The binder we followed covered a surface made of beta strands, their connecting loops and a short helical stretch, on a CARDB domain-containing protein from Methanobacterium. It was a minibinder of 65 residues.

The target sequence: MKATQTGPSTAKKGTSITINGSVTNHGSSAVADVKASGQDFIRNLGTLNPGQTQTFTYQVYIPTDKEVQADFGDNATVSNPLYIGGFAVTCTDSNGSIRTLNSNHLNINLS

The starting binder: QRLLFELANGAEFRILEAEVEEDELGVLTYTIRVRDSESPLVEEFVIKVSKKGKARVFEHKERPV

Predicted complex (target, then binder):
Amino acid sequence: MKATQTGPSTAKKGTSITINGSVTNHGSSAVADVKASGQDFIRNLGTLNPGQTQTFTYQVYIPTDKEVQADFGDNATVSNPLYIGGFAVTCTDSNGSIRTLNSNHLNINLS
Amino acid sequence: QRLLFELANGAEFRILEAEVEEDELGVLTYTIRVRDSESPLVEEFVIKVSKKGKARVFEHKERPV
């Protein structure tokens, strides 16, 4: 099993960006109940047979400095590059064992 | 917890240090240093959690061991 995500290399504060996620079963047996999840999303991807890939997207809103300051204080700013953590994947292997893995993270340069 | 899980990137890593401080607004600041077993670099995160429970990464750095 492998999980990856991609997104824009640059973005602007106060906009939403689209992140593309991908989960591939590189193993020799099927995995069941495949689920991808992050802070604000859950995607049920079902069963992945050997060599099968499932894809999905999710949105990330990039706050303005003013929005960050409302929650974290007048000196807070949106970090640059913006760190986007990896999404988590759970599945059930052919032996009935629950497996977990994470995708890569992203750093996005803010303009 | 969920915050530490989100720091994982499919690689083995070890938490070297974790500190937490709270300010007068109720904002928690976590300073976390981790090492990927496959890398000579130490990763440092500064993560803040607001009083309402919103968490954001404010700093991410990589440093040689």
């Amino acid at each position: 099993m492998k999980a990856t995500q991609t997104g824009p290399s640059t973005a602007k504060k106060g906009t939403s960006i689209t992140i593309n996620g991908s989960v591939t079963n590189h193993g020799s047996s099927a995995v069941a109940d495949v689920k991808a999840s992050g802070q604000d999303f859950i995607r049920n991807l079902g069963t992945l047979n050997p060599g099968q890939t499932q894809t999905f997207t999710y949105q990330v809103y990039i706050p303005t400095d003013k929005e960050v300051q409302a929650d974290f204080g007048d000196n807070a700013t949106v970090s640059n590059p913006l760190y986007i953590g990896g999404f988590a994947v759970t599945c059930t292997d052919s032996n009935g064992s629950i497996r977990t893995l994470n995708s890569n993270h992203l750093n996005i340069n803010l303009s | 917890q969920r915050l530490l899980f989100e720091l994982a990137n499919g690689a083995e890593f070890r938490i070297l240090e974790a500190e937490v401080e709270e300010d007068e607004l109720g904002v928690l600041t976590y300073t976390i240093r981790v090492r990927d077993s496959e890398s000579p670099l130490v990763e440092e995160f500064v993560i803040k959690v607001s009083k309402k429970g919103k968490a954001r990464v404010f700093e991410h750095k990589e440093r040689p061991v």

Every structure and every change in binding here came from computation, not from measurement. Each round began from the best design so far, and its substitutions were carried forward only if the prediction improved.

## Round 1: positions 9 and 58

Changing asparagine 9 to glutamate and phenylalanine 58 to tyrosine was predicted to be detrimental to binding. The binder's loop residue Asn9 had rested against target Asn104, and Phe58, on its fifth strand, against target Val68, Phe72 and Ala76. The variant could not be placed reliably. A hydroxyl may have suited that greasy patch poorly, though the new charge could also have mattered.

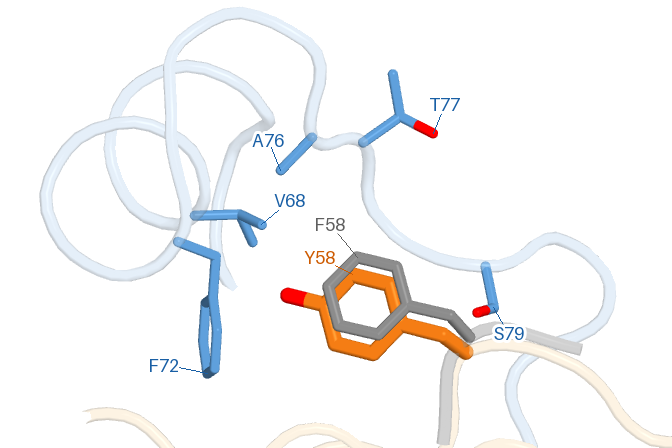
Phenylalanine 58 to tyrosine near target Val68, Phe72 and Ala76, with the old side chain gray, the new one orange and target residues blue. Each close-up shows one of several predicted models, with close polar atoms joined by dashes; only those that persist from model to model count as bonds in the text.

## Round 2: positions 7 and 9

What leucine 7 to aspartate and asparagine 9 to tyrosine did to modelled binding was leave it about as it was. The binder shifted, and Tyr9 met the target's Tyr83 instead of Asn104. Position 7, on the first strand, went from grazing Tyr83 to grazing Gln39. One contact seemed simply to replace another.

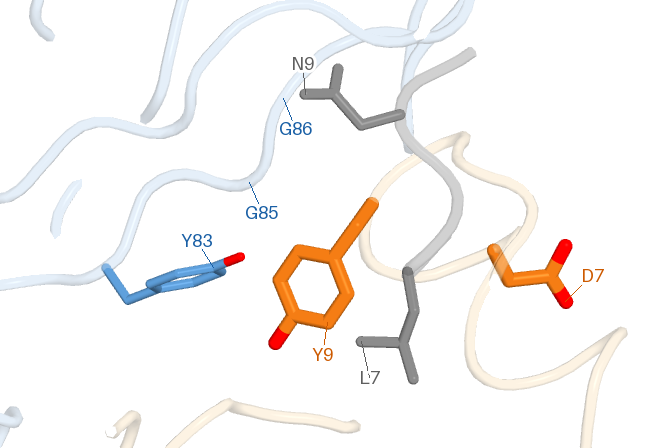
Asparagine 9 to tyrosine and leucine 7 to aspartate near target Tyr83, Gly85 and Gly86, with the old binder overlaid on the new pose.

## Round 3: positions 2 and 25

Swapped into the best design so far, arginine 2 to isoleucine and leucine 25 to isoleucine hardly altered predicted binding. The binder moved, and position 2 lost its hydrogen bond to the target's Gln39 backbone, apparently a dispensable one. Ile25 brushed target Phe72 and Gly73, where leucine had brushed only Gly73.

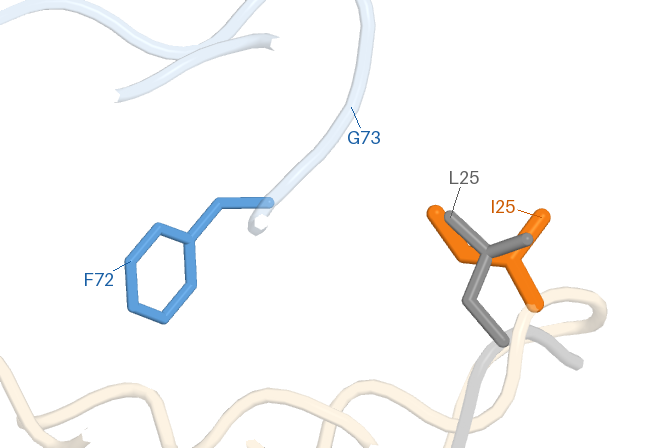
Leucine 25 to isoleucine beside target Phe72 and Gly73.

## Round 4: positions 8 and 9

We next saw alanine 8 to glycine and asparagine 9 to glycine, and binding held roughly steady in the model. Gly9 gave up the contact with target Asn104, while Gly8 skimmed Gly85, Gly86 and Asn102. These loop side chains had probably contributed little so far.

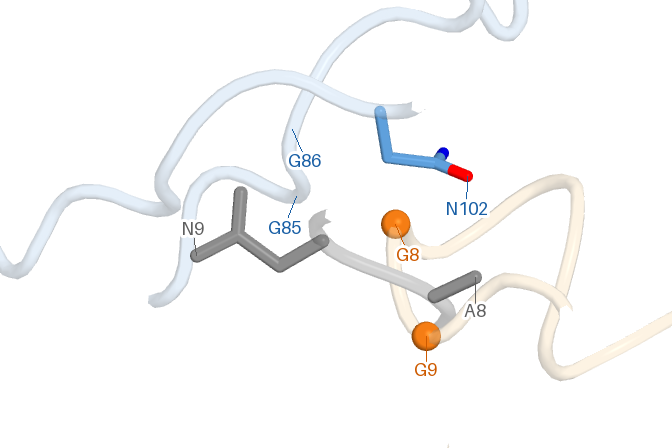
Alanine 8 and asparagine 9 to glycine near target Gly85, Gly86 and Asn102, with the old binder overlaid on the new pose.

## Round 5: positions 56 and 58

The binder carrying arginine 56 to phenylalanine and phenylalanine 58 to methionine showed essentially no change in predicted affinity. Phe56 kept arginine's contacts with target Pro63 and Phe72 and added Val78. Met58 held Val68 and Phe72 but lost Ala76. As the binder shifted, its Lys54 traded a salt bridge with target Asp71 for one with Asp40. Methionine, being nonpolar, seemed a tolerable stand-in.

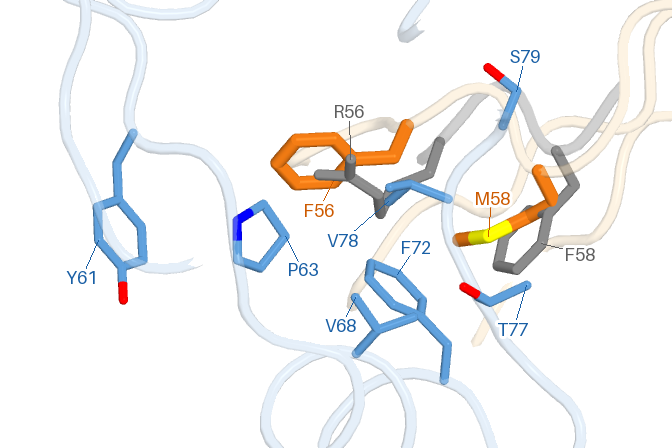
Phenylalanine 58 to methionine and arginine 56 to phenylalanine among target Pro63, Val68, Phe72 and Val78.

## Round 6: positions 6, 8, 12 and 56

Engineered in together, glutamate 6 to serine, alanine 8 to asparagine, glutamate 12 to isoleucine and arginine 56 to histidine tightened predicted binding. All were kept.

The binder settled into a new position. On its second strand, where Glu12 had made no lasting contact, Ile12 lay against target Ala88 and Thr100, and its backbone hydrogen-bonded to Asn102. His56 lost Pro63 but stayed against Phe72 and hydrogen-bonded to Ser79. Asn8 bonded to Tyr83, while Ser6 loosened the contact with Gln39. A nonpolar residue facing Ala88 and new hydrogen bonds plausibly helped, but no single substitution could be credited.

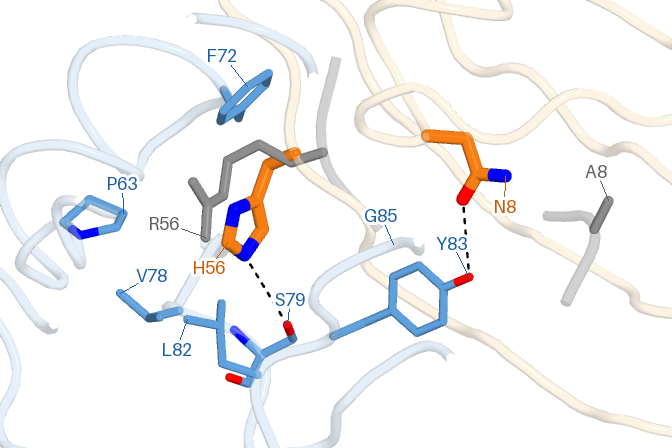
Arginine 56 to histidine and alanine 8 to asparagine near target Phe72, Ser79 and Tyr83.

## Round 7: positions 32 and 36

Isoleucine 32 to leucine with aspartate 36 to glutamate was likely beneficial for binding, by prediction, and both were carried forward. Position 32, on the third strand, had no persistent target contact either way. In a binder loop, Glu36 preserved aspartate's hydrogen bond to target Asn102 and also nestled against it. The extra methylene may have improved the fit, although an internal effect of Leu32 remained possible.

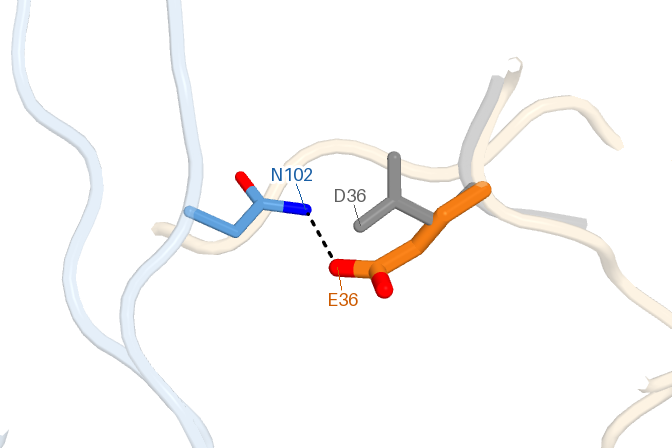
Aspartate 36 to glutamate beside target Asn102.

## Round 8: positions 8, 27, 55 and 58

What asparagine 8 to histidine, valine 27 to isoleucine, alanine 55 to glutamate and phenylalanine 58 to aspartate did to predicted binding was weaken it greatly. No trustworthy complex emerged. Binder Val27 and Phe58 had both leaned on target Phe72, with Ala55 at its fringe and Asn8 grazing Gln39. Putting carboxylates by a hydrophobic patch, near the acidic Asp71, was a plausible cause.

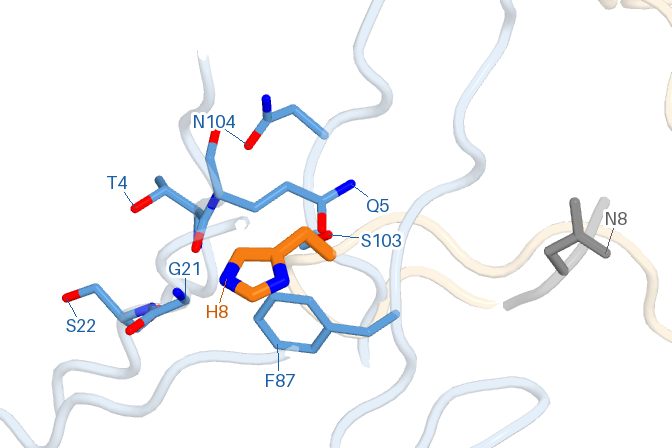
Asparagine 8 to histidine, with the variant overlaid on the earlier design's pose and target Phe87, Ser103 and Asn104 among the residues drawn.

## Round 9: positions 9 and 55

Swapped in, asparagine 9 to glycine and alanine 55 to threonine boosted modelled binding substantially, and both stayed. Asn9 had by now been hydrogen-bonding to target Tyr58 and Gly85 and lying against Gly85 and Gly86. Gly9 instead bonded through its backbone to Ser37. Thr55, like alanine, only brushed Phe72.

Glycine may have let the loop bring its backbone closer, and threonine generally favors strands. Gly9 had brought no gain in round 4, so its partner substitution or its changed surroundings probably mattered.

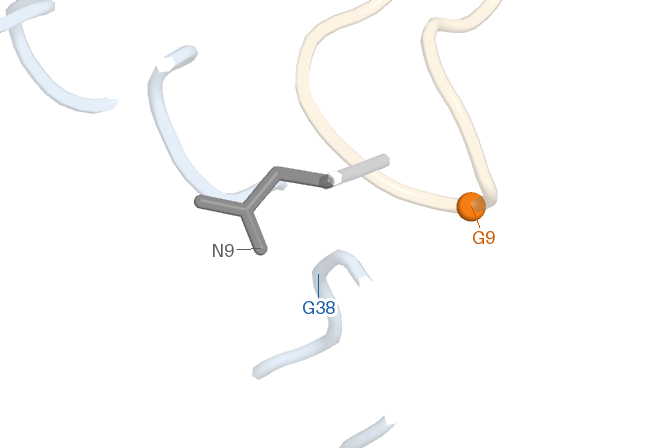
Asparagine 9 to glycine near target Gly38, with the old binder overlaid on the new pose.

## Round 10: positions 37 and 40

Then came serine 37 to proline and proline 40 to aspartate, and computed binding dropped steeply. Neither loop position had held the target, and Pro37 merely grazed Asn102. Elsewhere, binder Asn8 left target Gln39, with which it now shared a backbone hydrogen bond, for Tyr83, and His56 lost Val78. Moving a proline may have reshaped the loop and disturbed the interface indirectly.

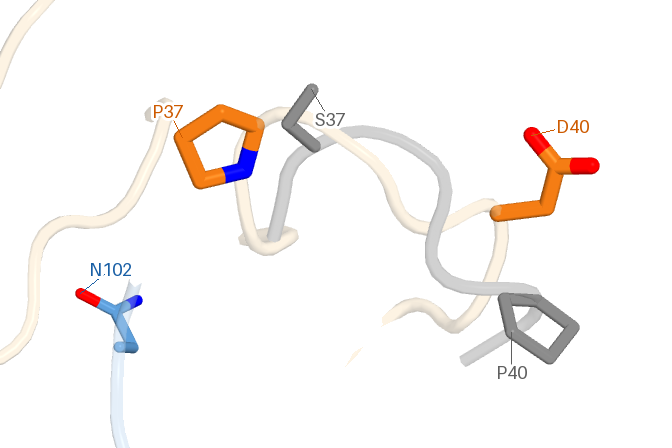
Serine 37 to proline and proline 40 to aspartate, with target Asn102.

## Round 11: positions 13, 36, 45 and 58

Against the best design so far, the binder carrying phenylalanine 13 to lysine, glutamate 36 to serine, phenylalanine 45 to glutamate and phenylalanine 58 to tyrosine showed a large predicted loss of affinity. Lys13 gained a hydrogen bond to target Tyr83, but Glu45, on the fourth strand, lost phenylalanine's snug contact with that residue. Tyr58 only skimmed the Phe72 patch, Ser36 kept just the hydrogen bond to Asn102, and Asn8 let go of Gln39. New polar contacts apparently could not replace the lost packing.

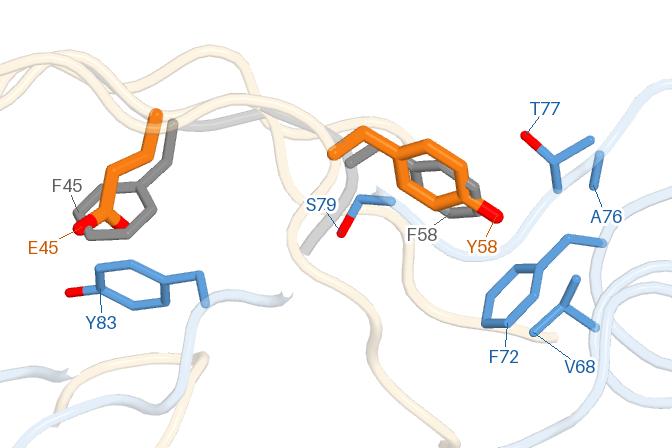
Phenylalanine 58 to tyrosine and phenylalanine 45 to glutamate, with target Val68, Phe72, Ala76 and Tyr83.

## Round 12: positions 13, 50, 57 and 58

Engineered in, phenylalanine 13 to valine, serine 50 to arginine, valine 57 to isoleucine and phenylalanine 58 to glutamine loosened predicted binding markedly. Arg50 added a salt bridge to target Asp71, Ile57 stayed on Tyr83, and Val13 lost a faint touch there. Gln58 abandoned Val68, Phe72 and Ala76 to hydrogen-bond with Thr77. Losing that hydrophobic contact probably outweighed the polar gains.

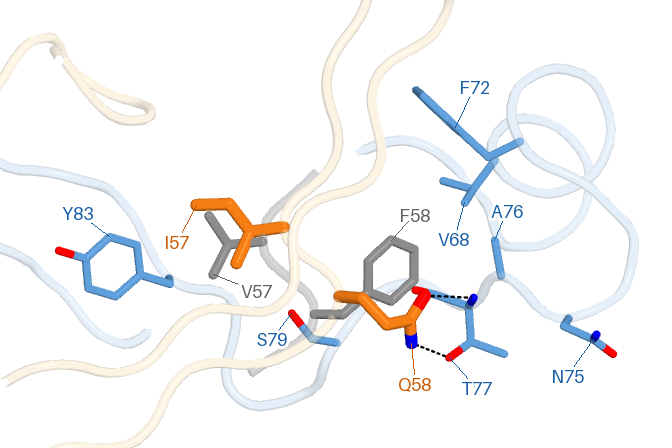
Phenylalanine 58 to glutamine and valine 57 to isoleucine near target Phe72, Thr77 and Tyr83.

## Round 13: positions 11 and 62

Alanine 11 to glycine with glutamate 62 to lysine was predicted to be highly detrimental to binding. Ala11, on the second strand, had fitted against target Gly86 and Asn102, sharing a backbone hydrogen bond with Gly86. Gly11 lost that bond and kept only slight contact, and Asn8 parted from Gln39. Lys62 came to rest on His105. Glycine's flexibility may have unsettled the strand.

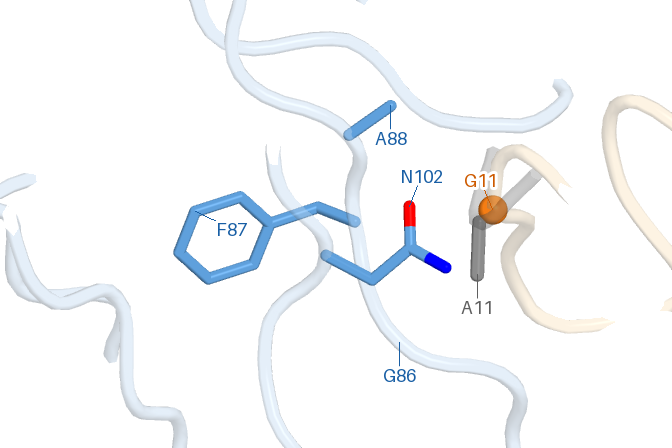
Alanine 11 to glycine beside target Gly86, Ala88 and Asn102.

## Round 14: positions 9, 11, 12 and 57

What glycine 9 to serine, alanine 11 to methionine, isoleucine 12 to glutamine and valine 57 to phenylalanine did to modelled binding was weaken it severely. The original residues had engaged target Ser37, Gly86, Ala88 and Tyr83, respectively, whereas the variant had no dependable placement. Larger side chains may have crowded a close backbone approach, but the culprit could not be singled out.

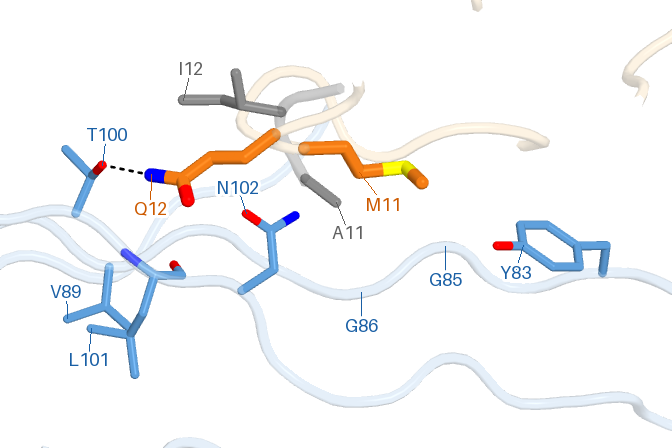
Alanine 11 to methionine and isoleucine 12 to glutamine near target Gly86, Thr100 and Asn102.

## Round 15: positions 8 and 45

Swapped in, asparagine 8 to tyrosine and phenylalanine 45 to glutamate strongly impaired predicted binding. Tyr8 lost both the packing and the backbone hydrogen bond with target Gln39, and just grazed Gly85. Glu45 again made scant contact with Tyr83, as might be expected of a carboxylate replacing an aromatic partner. Either loss could have been responsible.

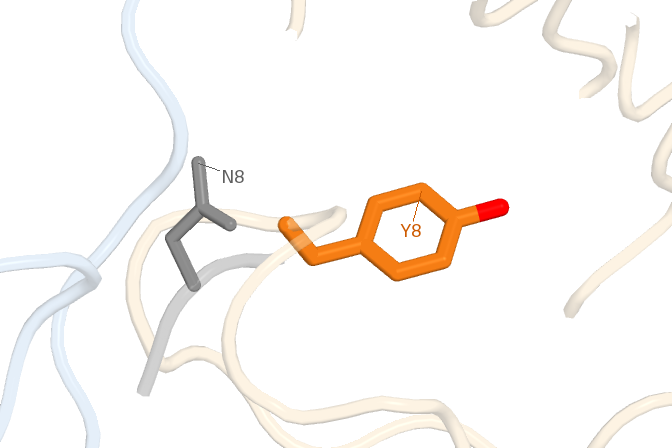
Asparagine 8 to tyrosine, with the old binder overlaid on the new pose and no target residue near enough to draw.

## Round 16: positions 7 and 58

With leucine 7 to glutamine and phenylalanine 58 to glutamine, binding fell sharply in the model. Gln7 still lay against target Tyr83, as leucine had, but Gln58 left the hydrophobic patch and only brushed Ser79. Binder Lys54 regained its salt bridge with Asp71, to no apparent benefit. Suspicion again fell on position 58.

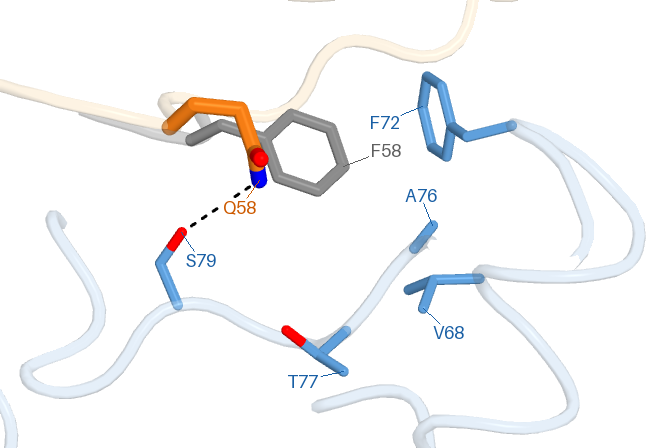
Phenylalanine 58 to glutamine beside target Val68, Phe72, Ala76 and Ser79.

## What this target wanted

The best design overall came from round 9, combined the substitutions of rounds 6, 7 and 9, and was predicted to bind far better than the start, with a confidently modelled interface.

Its sequence: QRLLFSLNGGAIFRILEAEVEEDELGVLTYTLRVRESESPLVEEFVIKVSKKGKTHVFEHKERPV

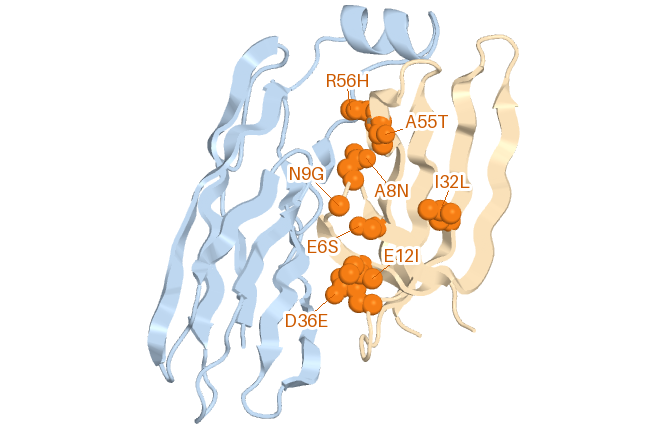
The final complex, with the target pale blue, the binder pale orange and side chains that differ from the start as orange spheres.

The predictions favored nonpolar cover for the target's Val68, Phe72 and Ala76, supplied by binder Phe58, with Val27 alongside and His56 also hydrogen-bonding to Ser79. Binder Ser50, Lys52 and Lys54 met the neighboring Asp71. Target Tyr83 was best served by a largely hydrophobic surround of Leu7, Phe45, Val57 and His60.

They also favored compact residues whose backbones could bond to the target: Asn8 to Gln39, Gly9 to Ser37 and Ala11 to Gly86. Beside them, nonpolar Ile12 covered Ala88, and the longer acid Glu36 reached Asn102.

Although substitutions were never tested singly, the predictions argued against polar or charged residues at binder position 58, glutamate at 45, bulky rings at 8, glycine or methionine at 11, and moving the proline from 40 to 37. Extra salt bridges and hydrogen bonds did not rescue designs that had given up hydrophobic packing.